The target is Mini-ribonuclease 3 from the Terrabacteria group.

Target sequence: MLVMVMKSENPLVMAYMGDAVYELYIREYLIKSGICKAGDLQKSSLDYVSAKSQRKHLERLEDESFLTEEEIDIVKWGRNAKGAKTKHADIVTYRLATGFEALIGKLYFEGKIERIKDIVNFIVGG

Starting minibinder sequence: NPLTPAQERLLRFVRRLQAAARAGDRARFIDIVRELEREPGPDALELVLFARKALREPDPIEGARDFLDVSDEFARINFGQ

Folding the sequences together gives this model.
Amino acid sequence: MLVMVMKSENPLVMAYMGDAVYELYIREYLIKSGICKAGDLQKSSLDYVSAKSQRKHLERLEDESFLTEEEIDIVKWGRNAKGAKTKHADIVTYRLATGFEALIGKLYFEGKIERIKDIVNFIVGG
Amino acid sequence: NPLTPAQERLLRFVRRLQAAARAGDRARFIDIVRELEREPGPDALELVLFARKALREPDPIEGARDFLDVSDEFARINFGQ
């Protein structure tokens, strides 16, 4: 299957895809870890897919230098999609989560599935 | 300057989502997000993403509060509200 390289003009589209891709691999992890009840799967997933959780995991990825400079630039691109700056803590958290999802979406369309898995394994292993 | 018709529609979505959040009406909030997903443009897409993140907050009371704060700032930035 040919991986189509998306035109990089819209980081919110990348975040839209990255949201789904990240959740896919989190669900795969949770099921493989032995969680078998749907309610338990849903509750457990929120530790990874909520905006606050994604910000926390992104900060750890950055603090431990797990992301490349190119990957950090993709996160910033997604975080800054609208250009307007704000100091309001809740929207900053939501935009950081969007930046993380833009990274995942960009990696997905570039065909870098093993890198996505490395990032997810870092998040769930920590 | 007056809002365009598209901006007025999007601001109405913000107000409808906020009302559902204040009421704690998760089902209505979700229904409004589904309607919003049909709106074009990057501002509508960002609002969808914000609303979906609020729904994923483990504490639904906190998620509603977060959405109210986030959407107030969204409206200020995009519409001068």

All structures here are computed, and the effect of each substitution is inferred from those predictions rather than measured.

## Design 1: E57D/V70N/E73H

The starting binder is the first incumbent. Its loop residue E57 rests against target K52. On helix 4, V70 packs against target D90, I91 and Y94, while E73 hydrogen-bonds to target T86 and touches H88 and I91. The E57D/V70N/E73H variant's predicted grip on the target is looser than before, so the incumbent stays.

D57 gains a salt bridge to target K52, and N70 a hydrogen bond to the target backbone at I91. However, H73 keeps only I91, and binder F50 slips off target I91 and R95. Lost packing may outweigh the new polar contacts, though no single substitution can be blamed.

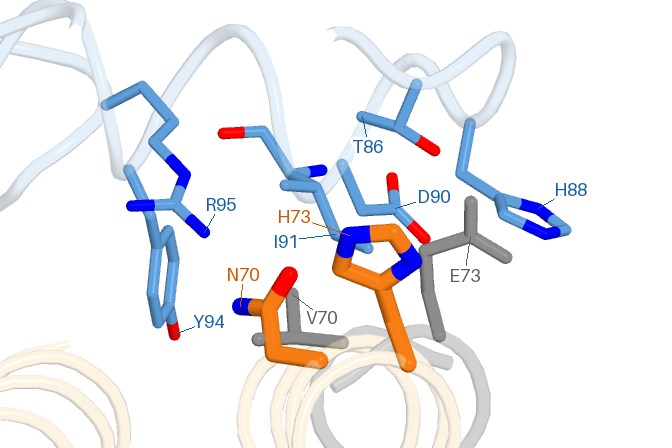
V70N and E73H, with old side chains gray, new ones orange, and target residues including T86, I91 and Y94 blue. These views use one predicted model apiece and draw its polar contacts as dashes; the text counts only contacts that most of the models share.

## Design 2: F74I

Binder F74, on helix 4, only grazes target I91. With F74I in place, predicted binding stays about level, and the incumbent is kept.

I74 makes the same glancing contact. Some interactions shift elsewhere, but this position seems too peripheral to distinguish between the two hydrophobic side chains.

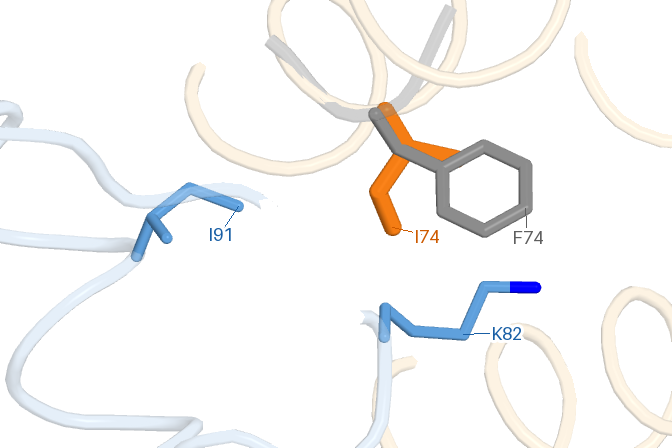
F74I with target K82 and I91.

## Design 3: P42I/P58L/D66W

Binder P42, on helix 3, brushes target L12, and loop residue P58 lies against target L46. D66, on helix 4, pairs with target K52 while sitting near the like charge of target D90. So, P42I/P58L/D66W versus the incumbent: the variant is predicted to bind far more weakly, and is dropped.

The binder can no longer be placed reliably, leaving no new contacts to interpret. Replacing two rigid prolines or adding a bulky tryptophan could each disturb the fit.

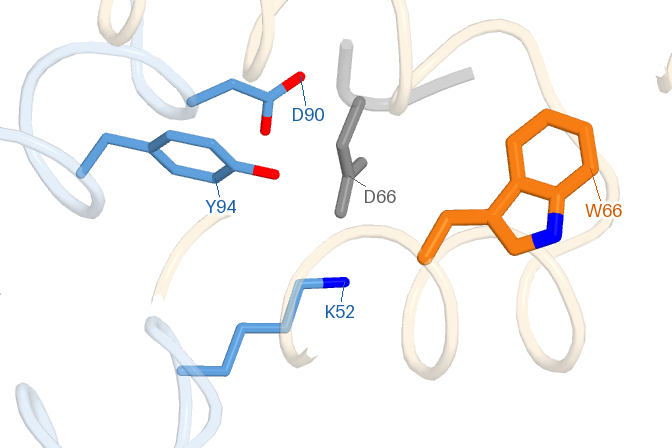
D66W near target K52, D90 and Y94, with the variant laid onto the incumbent's pose.

## Design 4: F50I/K53Y/D69H

On binder helix 3, F50 packs against target I91, Y94 and R95, and K53 runs past target A51, Y94 and A97 to form a salt bridge with E101. On helix 4, D69 touches target H88 and D90. Binding-wise, the F50I/K53Y/D69H variant is predicted to be essentially unchanged, and it is not adopted.

I50 retains only target Y94. Y53 keeps the lysine's packing partners and hydrogen-bonds to target E101 and the A97 backbone, while H69 hydrogen-bonds to target D90. These gains may offset the lost packing and salt bridge.

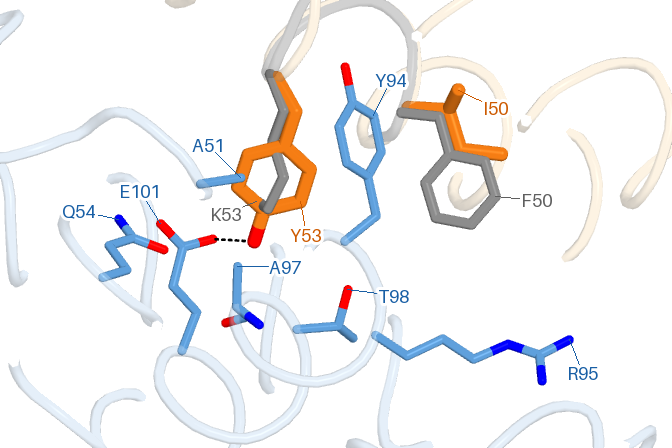
K53Y and F50I among target residues including Y94, R95, A97 and E101.

## Design 5: D69F

Binder D69 lies against target H88 and D90, which puts two negative charges close together. The D69F variant's modelled grip is far looser than before, and the incumbent stands.

No reliable pose emerges, so contacts cannot explain the drop. One possibility is that a large, rigid phenyl ring fits poorly here, outweighing any relief of repulsion.

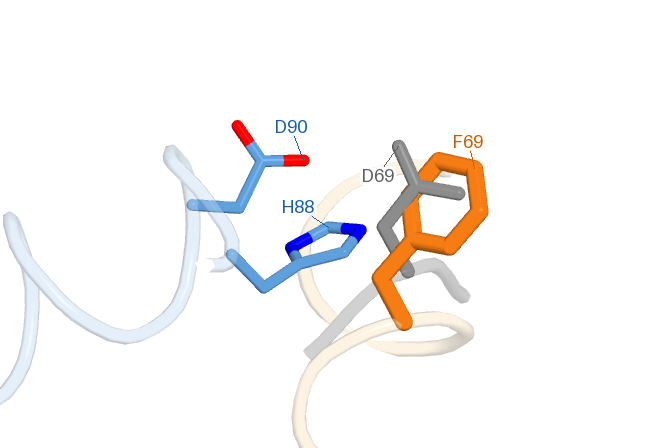
D69F with target H88 and D90.

## Design 6: E57Q

In the loop between binder helices 3 and 4, E57 leans on target K52. With E57Q in place, predicted binding falls, so the glutamate stays.

Q57 hardly reaches K52, and binder E46 loses its salt bridge to target K82. Glutamine has glutamate's length without its charge, suggesting that attraction to the lysine helps seat the loop. Design 1 keeps that charge with aspartate, but its other substitutions obscure the comparison.

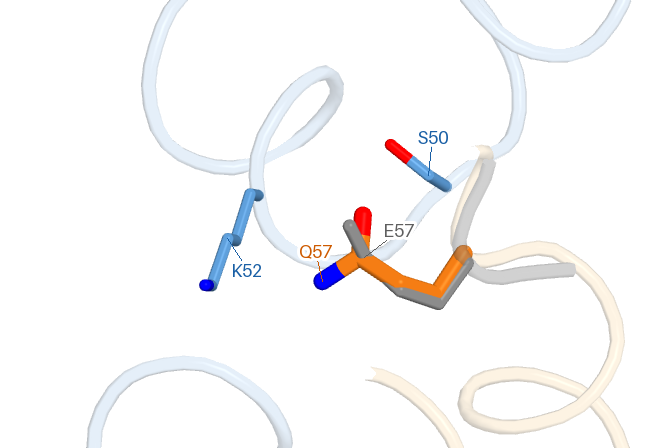
E57Q beside target S50 and K52.

## Design 7: V70P

Binder V70 nestles against target D90, I91 and Y94. So, V70P versus the incumbent: the variant is expected to bind more weakly, and is set aside.

P70 has no consistent target contact. Binder E62 and D66 both lose their salt bridges to target K52, and binder A54 loses its backbone hydrogen bond to target Y94. Proline cannot donate a helical hydrogen bond, so it probably distorts helix 4 and displaces contacts well beyond its own.

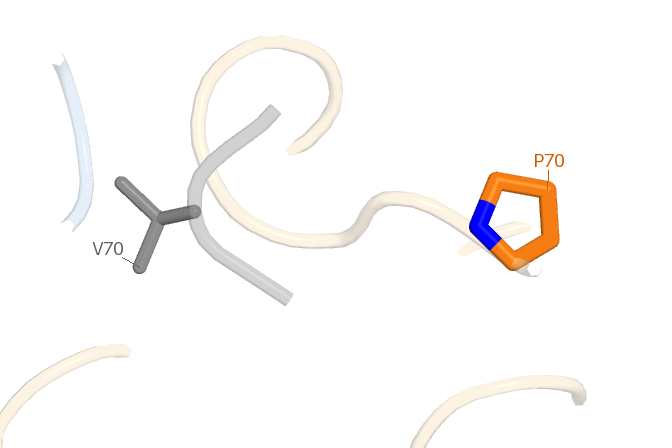
V70P, with the incumbent laid onto the variant's pose and no target residue drawn.

## Design 8: R56K

Binder R56, at the end of helix 3, forms salt bridges with target D19 and E23 and touches V49 and S50. Binding-wise, the R56K variant is predicted to be greatly improved, and it becomes the incumbent.

K56 keeps both salt bridges and the V49 contact while releasing S50. Along the same helix, binder L49 now packs against target L12, and binder R52 against target Y16. Lysine's compact tip may satisfy the acidic pair while letting the helix settle better than arginine's broad guanidinium group allows. Even a conservative substitution can matter a great deal.

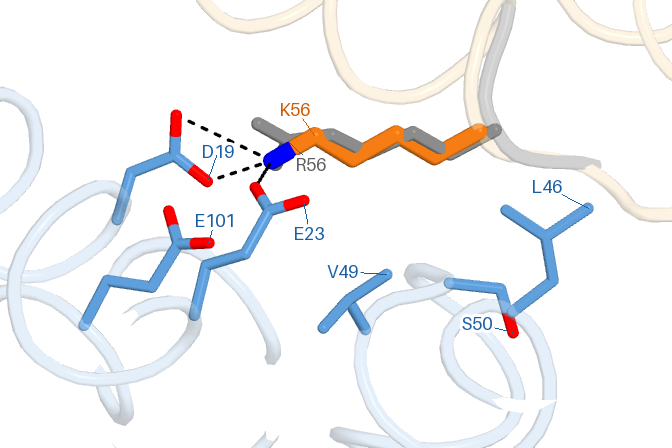
R56K with target residues including D19, E23, V49 and S50.

## Design 9: D66A

Binder D66 has mixed surroundings: a salt bridge to target K52 and a nearby like charge at target D90. The D66A variant's predicted grip is tighter than before, so the incumbent now carries R56K/D66A.

A66 only brushes target D90 and Y94, but binder R65 gains a salt bridge to D90. Removing the acid plausibly lets this attraction replace a repulsion. That appears to be worth the costs: positions 57 and 66 lose salt bridges to target K52, and binder E62 comes near the like charge of D90.

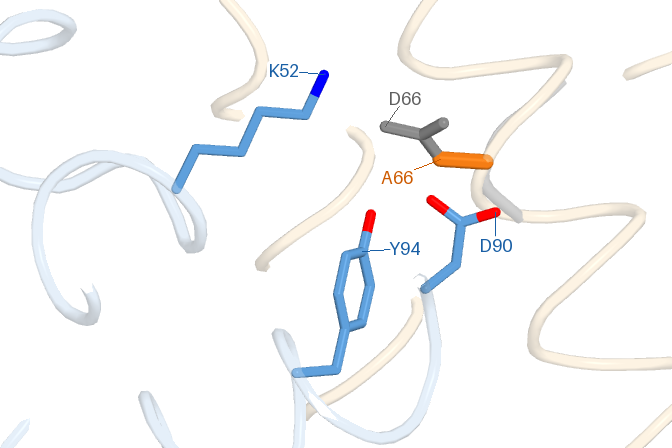
D66A with target K52, D90 and Y94.

## Design 10: L49F

Binder L49, on helix 3, sits against target L12 and Y16. With L49F in place, computed binding falls sharply, and the leucine is retained.

F49 touches target A15 and Y16 but leaves L12. Binder E46 and F50 lose their contacts with target R95, and binder D69 stops packing against target D90. The ring probably needs more room than this spot offers and shifts the binder.

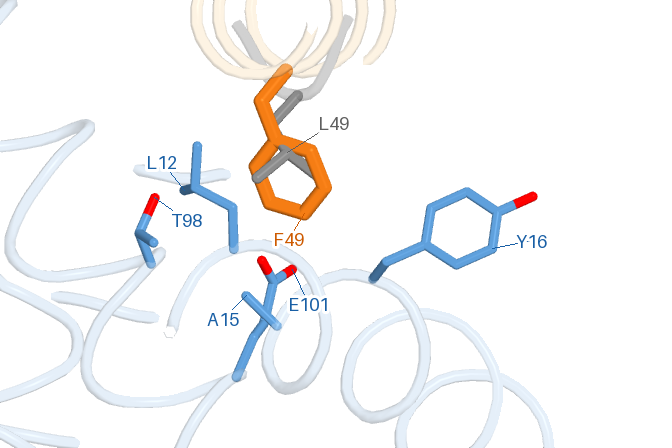
L49F among target residues including L12, A15 and Y16.

## Design 11: R65H/D69T/R76Y

On binder helix 4, R65 forms its salt bridge with target D90, D69 lies against the same aspartate, and R76 skims target K85. So, R65H/D69T/R76Y versus the incumbent: the variant is predicted to bind much more weakly, and is discarded.

Neither H65 nor Y76 holds a steady target contact, and T69 scarcely reaches D90. Losing the R65 salt bridge is a plausible cause, although three simultaneous substitutions cannot establish it.

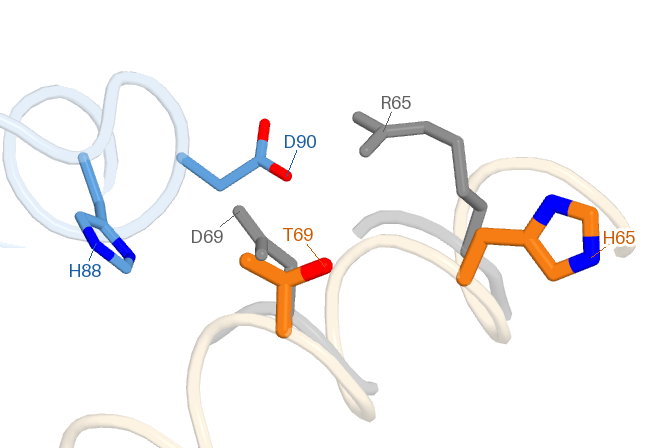
D69T and R65H near target H88 and D90.

## Design 12: D69I

Binder D69 still places its negative charge against target D90. Binding-wise, the D69I variant is about unchanged in the prediction, so the incumbent remains R56K/D66A.

I69 makes only light contact with target H88 and D90. Relief of repulsion may be balanced by looser packing. The position evidently needs no acid, and it tolerates a hydrophobic side chain smaller than phenylalanine, at least in this background.

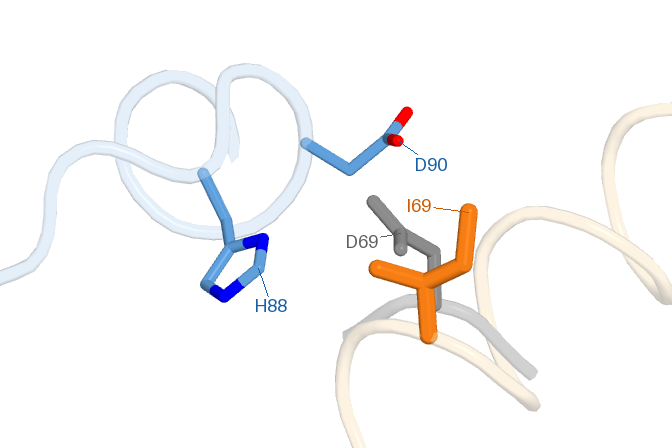
D69I beside target H88 and D90.

## Design 13: F50I/K53R/V70L

All three binder positions touch target Y94. F50 also contacts target I91 and R95, K53 reaches target A51, A97 and E101, and V70 meets target D90 and I91. The F50I/K53R/V70L variant's computed grip is much looser than before, and the incumbent holds.

I50 only grazes Y94. R53 keeps the E101 salt bridge and hydrogen-bonds to target Q54 and the A97 backbone, while L70 retains I91 and Y94. Binder A54 loses its hydrogen bond to Y94, and binder E46 and E62 each lose a salt bridge. Because design 4 tolerates F50I, crowding by R53 or L70 is a reasonable suspicion, though neither is tested alone.

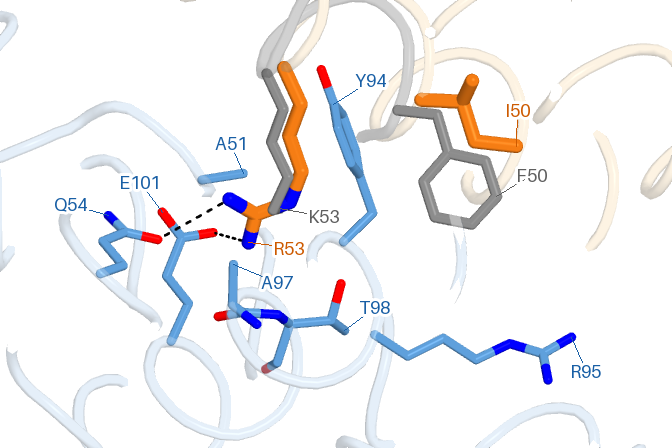
K53R and F50I with target residues including Q54, Y94, A97 and E101.

## Design 14: L45F

Binder L45, on helix 3, covers target L12, V13 and Y16. With L45F in place, modelled binding stays roughly level, and the substitution is not kept.

F45 covers the same three residues, but binder L49 and R52 lose contact with target Y16. The larger ring seems to redistribute packing on this patch without adding to it.

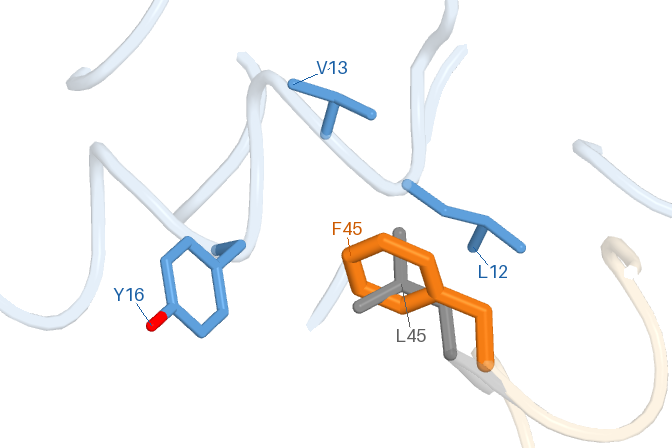
L45F against target L12, V13 and Y16.

## Design 15: P42Y/F50I/D69I

Binder P42 lightly touches target N10 and L12, F50 packs against target I91, Y94 and R95, and D69 abuts target D90. So, P42Y/F50I/D69I versus the incumbent: the variant is predicted to bind more tightly, and all three substitutions are carried forward.

Y42 lies against target N10 and V13, I50 keeps only Y94, and I69 packs against target H88, D90 and I91. Binder E46 gains contact with target L12 but loses its salt bridge to R95. D69I alone makes little difference in design 12, so the gain presumably comes from the other substitutions or the combination. A smaller residue at 50 might let I69 seat more closely.

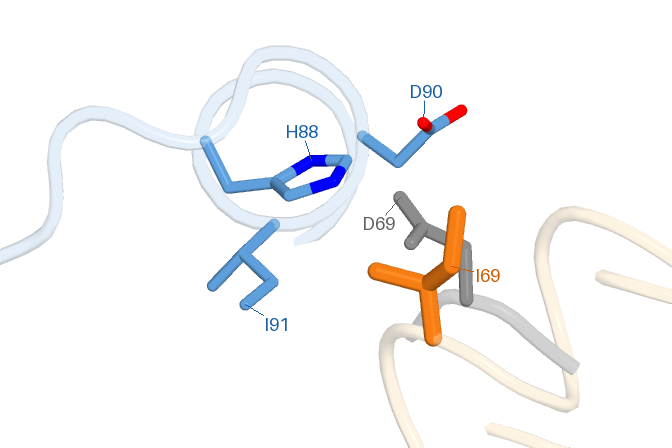
D69I with target H88, D90 and I91.

## Design 16: Y42S

The newly installed binder Y42 rests on target N10 and V13. Binding-wise, the Y42S variant is expected to be about unchanged, and the incumbent keeps its tyrosine.

S42 just brushes target N10 and L12, which suggests that the ring's packing contributes little. Both residues replace a proline, however, so a benefit from that backbone change remains possible.

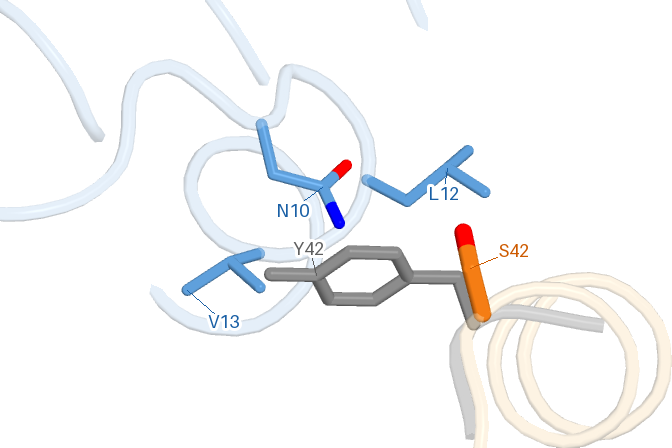
Y42S near target N10, L12 and V13.

## What the predictions favor

The best design overall carries P42Y/F50I/R56K/D66A/D69I. It has a confidently modelled interface and is predicted to bind far more tightly than the start.

Final sequence: NPLTPAQERLLRFVRRLQAAARAGDRARFIDIVRELEREPGYDALELVLIARKALKEPDPIEGARAFLIVSDEFARINFGQ

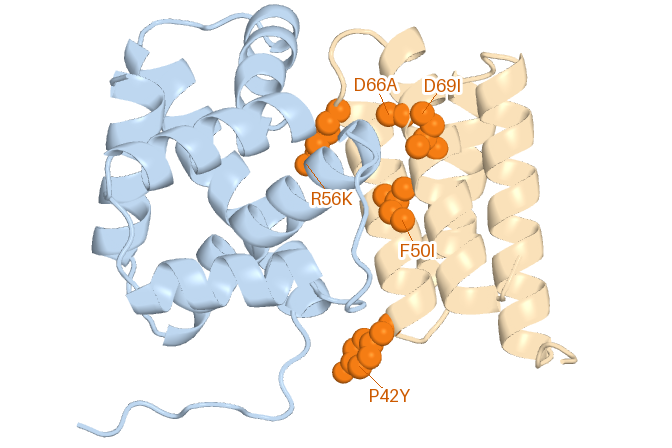
The whole final complex, with the target pale blue, the binder pale orange and side chains that differ from the start as orange spheres.

On binder helix 3, the predictions favor modestly sized hydrophobic residues beside well-placed positive charges. L45 and L49 cover the target patch around L12 and Y16, with phenylalanine tolerated at 45 but not at 49. Binder I50 and K53 pack against target Y94, and K53 also pairs with target E101. The clearest gain comes from lysine over arginine at 56, facing target D19 and E23.

In the binder's loop and helix 4, they favor glutamate at 57, an acid at 62 pairing with target K52, and arginine at 65 pairing with target D90. Position 66 does better small and neutral, while I69 and V70 supply branched side chains around target I91. Binder positions 42 and 74 appear permissive.

The predictions argue against phenylalanine at binder position 49 or 69, proline at 70, an acid at 66, and combining I50 with the larger R53 and L70 around target Y94.